Edits to a minibinder against a GNAT family acetyltransferase

The target was an acetyltransferase (GNAT) family protein from Actinoplanes lutulentus.

Target sequence: MLTEDRERVDLDQVHRWLSEESYWAAGRERDVVMRSVEGSLPYSIFLGDEQVGFARAVTDGATFAWICDVYIDPAHRGHGLGTWMIDSIVESLTERGILRFLLATRDAHEVYRRSGFSELAGAQRFMEIDRRPTRNAILGHS

Starting binder sequence: MRLEDMSVDELIEAIDELLREKYGLNGAPIYLRRDGTVIVKYDGRRYKMRATKENLIKIIKEIRQ

All structures, and all judgments of whether an edit helped, hurt or maintained binding, were computed rather than measured.

The first design carried K48I, in the binder's third strand, where the lysine formed a salt bridge with target E95. The edit was predicted to diminish binding. The variant could not be placed reliably on the target, but isoleucine cannot pair with a glutamate, so the missing charge was a plausible cause.

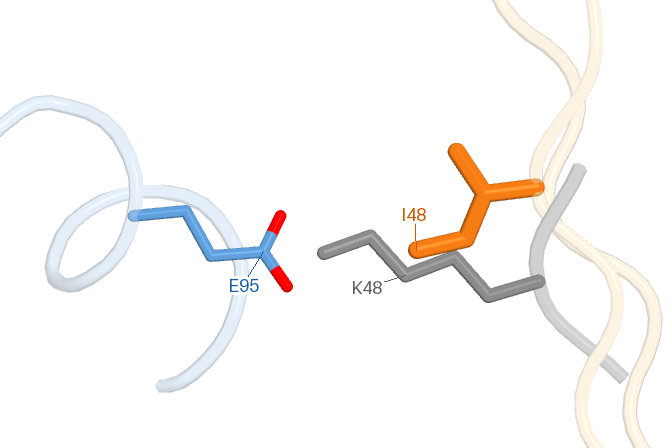
K48I beside target E95, with the old side chain in gray, the new one in orange and target residues in blue. In every panel, a dashed line is a polar contact in that particular model; only those that persist from model to model count as bonds in the text.

L25P altered a binder loop leucine that had no consistent contact with the target. This design scored about level with the current lead, still the starting sequence, and was not kept. Its binding mode was uncertain, leaving proline's contacts unknown.

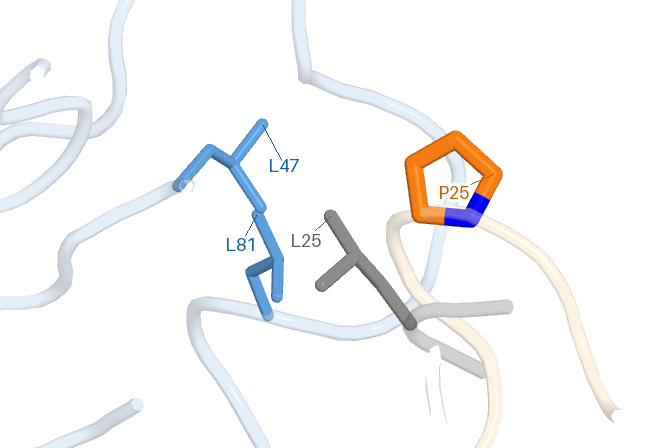
L25P, laid onto the earlier design's pose, with target L47 and L81.

The same leucine was next replaced through L25Y. Predicted binding was essentially unchanged. The tyrosine rested against target L47 and H79, but this added contact brought no evident benefit.

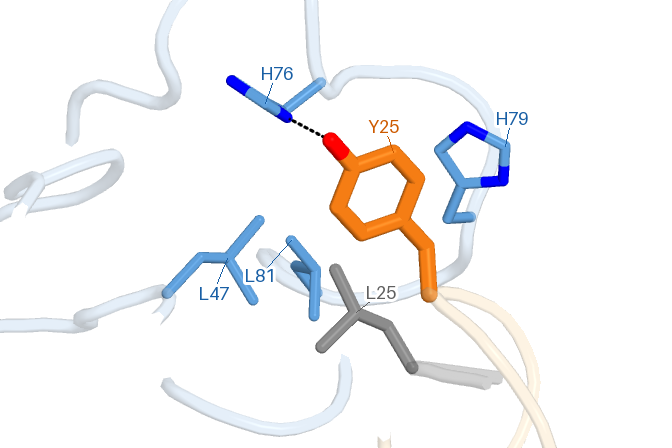
L25Y with target L47, H76, H79 and L81.

L32Y lay in the binder's first strand, where the leucine hydrogen-bonded to target L2, backbone to backbone. The design scored on a par with the current lead, which stayed in place. Tyrosine preserved the pairing and added nothing, consistent with an interaction made by the main chain.

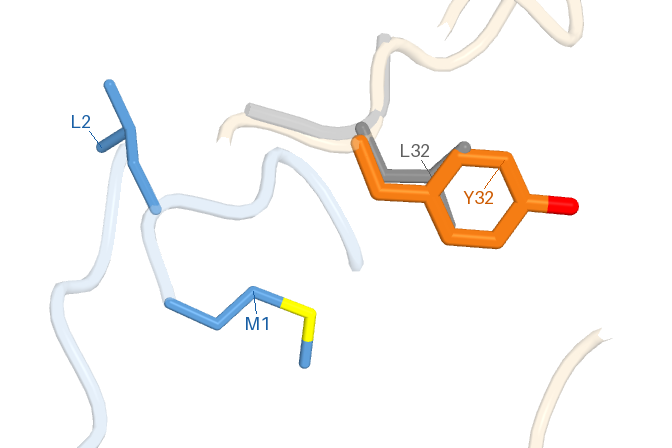
L32Y with target M1 and L2.

P29G, in the same strand, replaced a proline that only grazed target W84. It was predicted to boost binding greatly, and the design became the current lead. Glycine likewise only brushed W84, but elsewhere binder I12 met target M1, binder L25 met target H79, and binder R34 traded packing against target E4 for a hydrogen bond to its backbone. Removing the rigid proline ring may have let the strand and preceding loop settle more favorably.

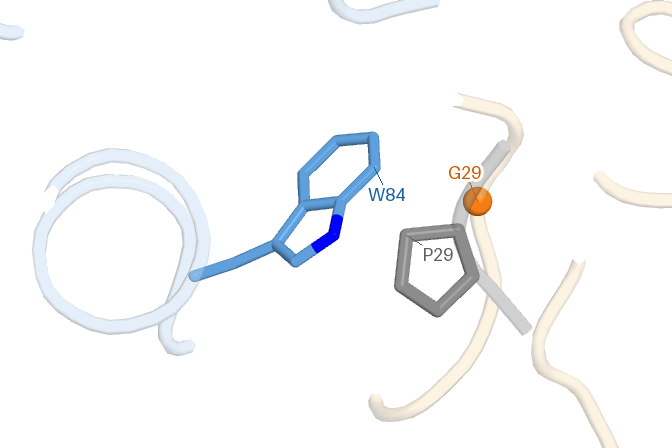
P29G with target W84.

On that background, L32V revisited the leucine paired with the backbone of target L2. The design scored above the current lead and replaced it. Valine packed against target M1 and extended the backbone pairing to target E4. Binder R33 and R34 now lay against E4, although R34 gave up its new hydrogen bond. Valine's branched side chain favors strand geometry, which probably supported the longer pairing.

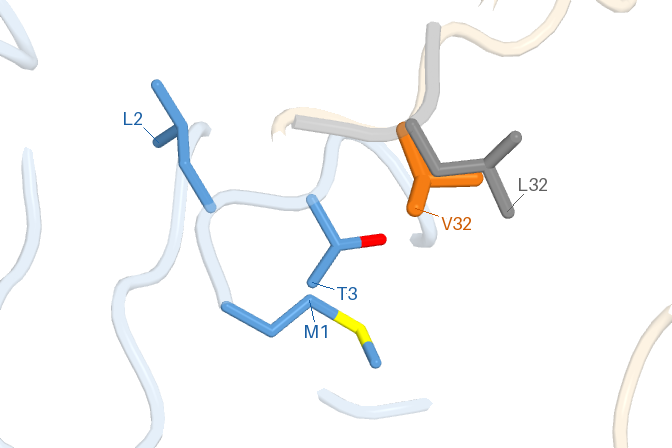
L32V with target M1, L2 and T3.

In the binder's first helix, D16P replaced an aspartate that lay against target M1 and hydrogen-bonded to its backbone. Predicted binding diminished. Proline still touched M1 but made no hydrogen bond, and a contact between binder K41 and target W84 disappeared. The lost bond and proline's tendency to distort helices could both have contributed.

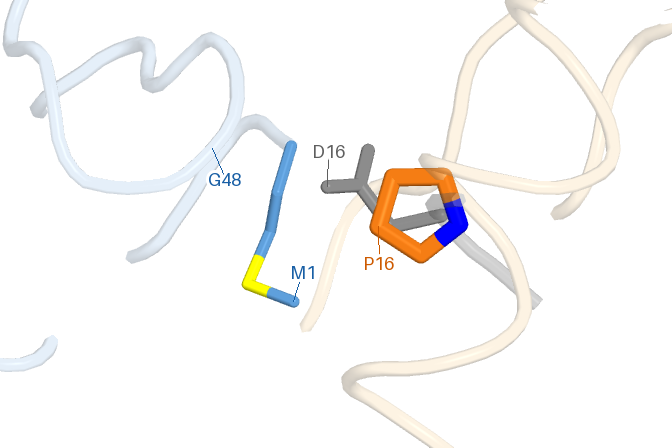
D16P with target M1 and G48.

N26Y changed a binder loop asparagine that had bonded to target H79 at the start but had no persistent contact in the current lead. The edit was predicted to boost binding and was carried forward. Tyrosine hydrogen-bonded to target H76 and packed against target H79 and L81, while binder L25 withdrew from target L47 and H79, and binder K41 from target W84. A large ring with a polar tip appeared to suit this mixed histidine and leucine patch, outweighing those losses.

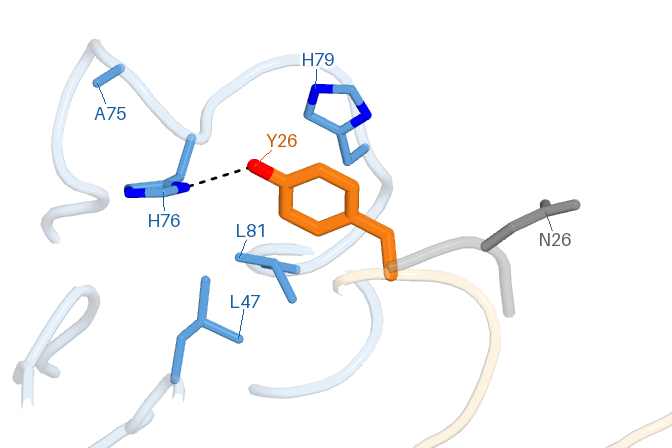
N26Y with target L47, A75, H76, H79 and L81.

Y31D replaced a tyrosine in the binder's first strand that lay against target L2, E4, S88 and S92 and hydrogen-bonded to E4. The design scored far below the current lead. No dependable binding mode emerged, but aspartate would remove the ring's broad surface and could put a negative charge beside E4.

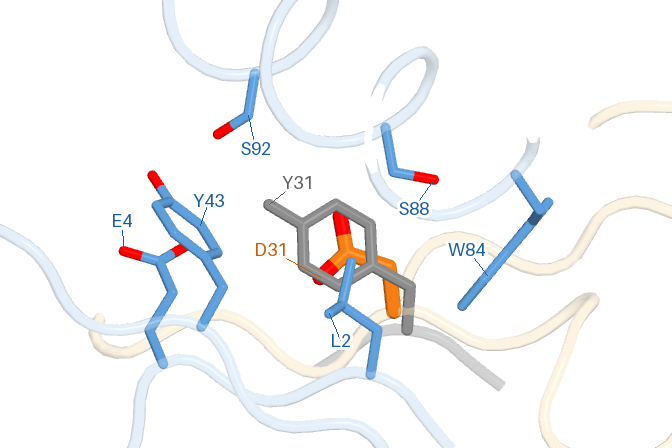
Y31D with target L2, E4, Y43, W84, S88 and S92.

Further along that strand, R33L replaced an arginine that touched target E4 and S92 and formed a salt bridge with target E95. A large drop in binding was predicted. Leucine retained only the E4 contact. Binder E13 also lost its salt bridge with target R8, and binder Y26 left target H76 and L81. New contacts, from binder G27 to the target M1 backbone and from binder A28 and Y31 to target W84, suggested that the binder had shifted without its charged anchor.

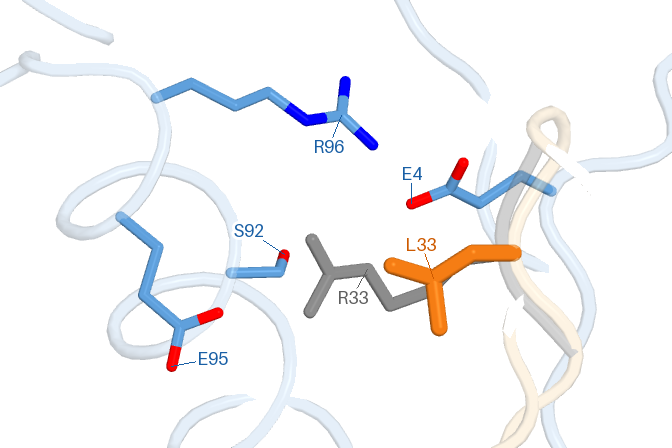
R33L with target E4, S92, E95 and R96.

D16E lengthened the binder aspartate that both touched target M1 and bonded to its backbone. Though conservative, the edit was predicted to diminish binding sharply. Glutamate kept the hydrogen bond but lost the packing, the reverse of proline. The site may need both interactions, although the contacts hardly explained so large an effect.

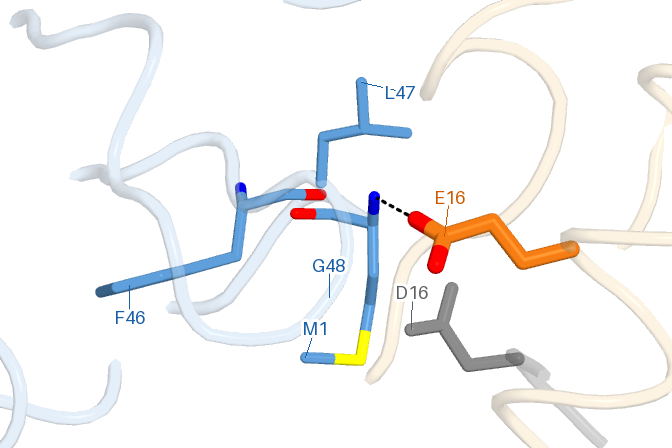
D16E with target M1, F46, L47 and G48.

V32W replaced the binder valine that touched target M1 and paired with the backbones of target L2 and E4. This design fell far below the current lead. Tryptophan kept M1 and L2 but, like leucine and tyrosine before it, lacked the E4 pairing. Binder E13 parted from target R8, and binder Y26 from target H76 and L81, while binder R20, G27 and A28 reached target L47, M1 and W84, respectively. Since tyrosine had been tolerated on the earlier background, the likely problem was losing the arrangement valine supported, perhaps aggravated by tryptophan's bulk.

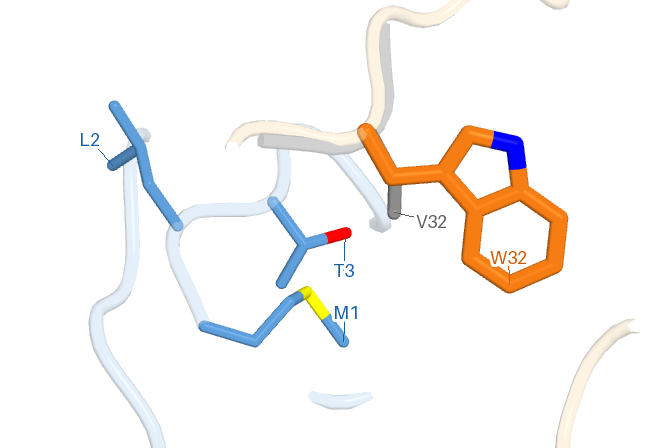
V32W with target M1, L2 and T3.

R20E reversed the charge of an arginine in the binder's first helix that made only glancing contact with target L47 and G48. Predicted binding diminished greatly. Glutamate had no lasting target contact, and the salt bridge from binder E13 to target R8 vanished, although binder Y26 gained packing with target L47 and H76 and binder G27 paired with the target M1 backbone. The arginine's faint contacts did not explain the loss; an extra negative charge near binder D16 may have unsettled the helix.

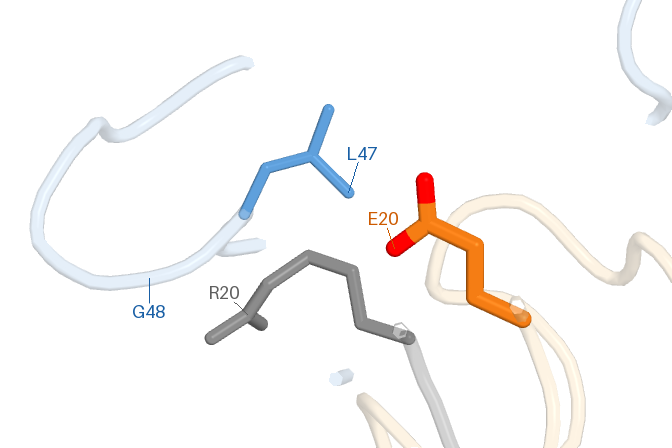
R20E with target L47 and G48.

Y31L put an aliphatic side chain in place of the binder tyrosine that spanned target L2, E4, S88 and S92. The design scored far below the current lead. Leucine touched target L2 and Y43 but lost E4 and both serines. Binder V32 met target T3, while binder R33 exchanged packing for a hydrogen bond at target S92 and approached the like-charged target R96. Taken with Y31D, this suggested that the site needed tyrosine's ring and hydroxyl, beyond simple hydrophobicity.

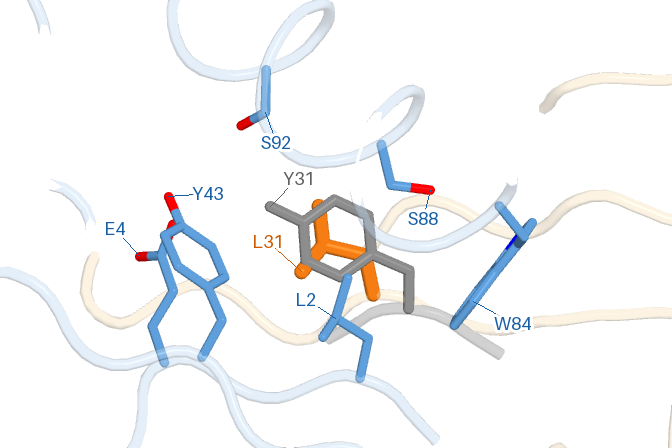
Y31L with target L2, E4, Y43, W84, S88 and S92.

R46N, in the binder's third strand, replaced an arginine that formed a salt bridge with target E91. Binding was predicted to remain about the same, and the edit was not adopted. Asparagine made no regular target contact, so this bridge apparently contributed little.

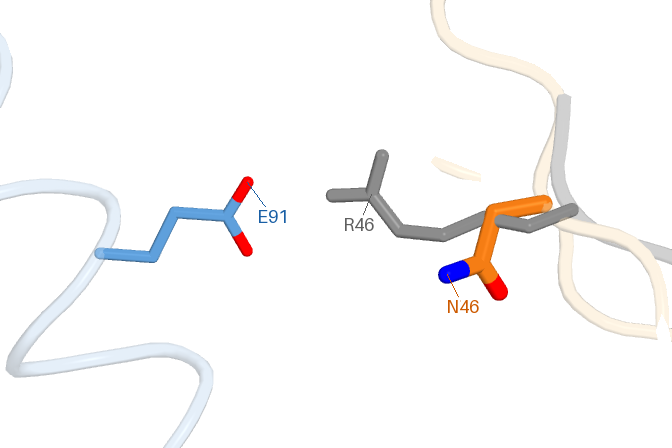
R46N with target E91.

I30Y changed an isoleucine in the binder's first strand that lay against target M1 and paired with the backbone of target L2. The edit was predicted to diminish binding severely. Tyrosine kept both interactions, but binder D16 lost its hold on M1 and binder V32 its pairing with target E4; only binder Y26 gained a contact, with target L47. The larger ring probably crowded the space around M1.

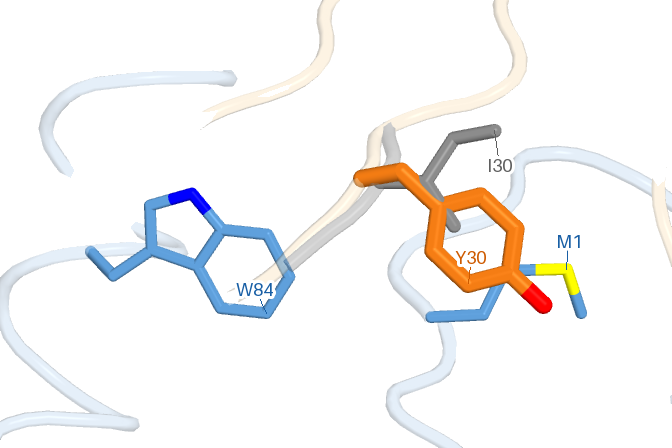
I30Y with target M1 and W84.

The best design overall combined P29G, L32V and N26Y. It scored far above the starting binder, and its interface was predicted with confidence.

Final binder sequence: MRLEDMSVDELIEAIDELLREKYGLYGAGIYVRRDGTVIVKYDGRRYKMRATKENLIKIIKEIRQ

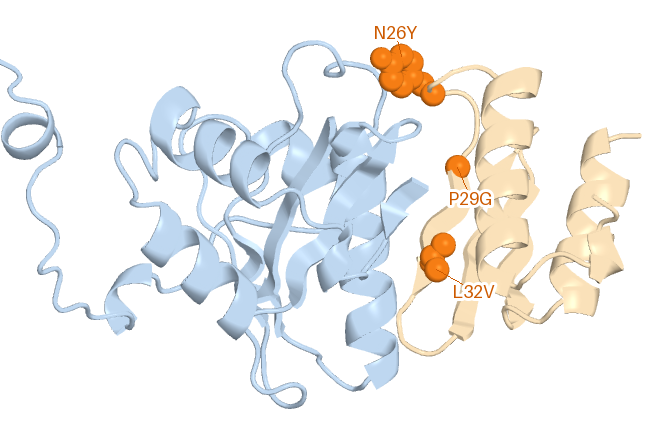
The final complex, with the target in pale blue, the binder in pale orange and the side chains changed by N26Y, P29G and L32V as orange spheres.

The predictions favored a binder strand paired with the target's N-terminal backbone at L2 and E4, with branched hydrophobic residues at binder positions 30 and 32 against target M1, and glycine over proline at 29. They favored binder tyrosines at 31, spanning target L2, E4, S88 and S92, and at 26, meeting target H76, H79 and L81. Binder D16 was preferred beside target M1, and positive side chains at binder 33 and 48 opposite target E95. The bridge from binder E13 to target R8 disappeared in several poorly scoring designs but was never tested directly. Binder positions 25 and 46 tolerated the edits tried. The edits to avoid, by these predictions, were tyrosine at binder 30, tryptophan at 32, aspartate or leucine at 31, proline or glutamate at 16, glutamate at 20, and hydrophobic replacements at 33 or 48.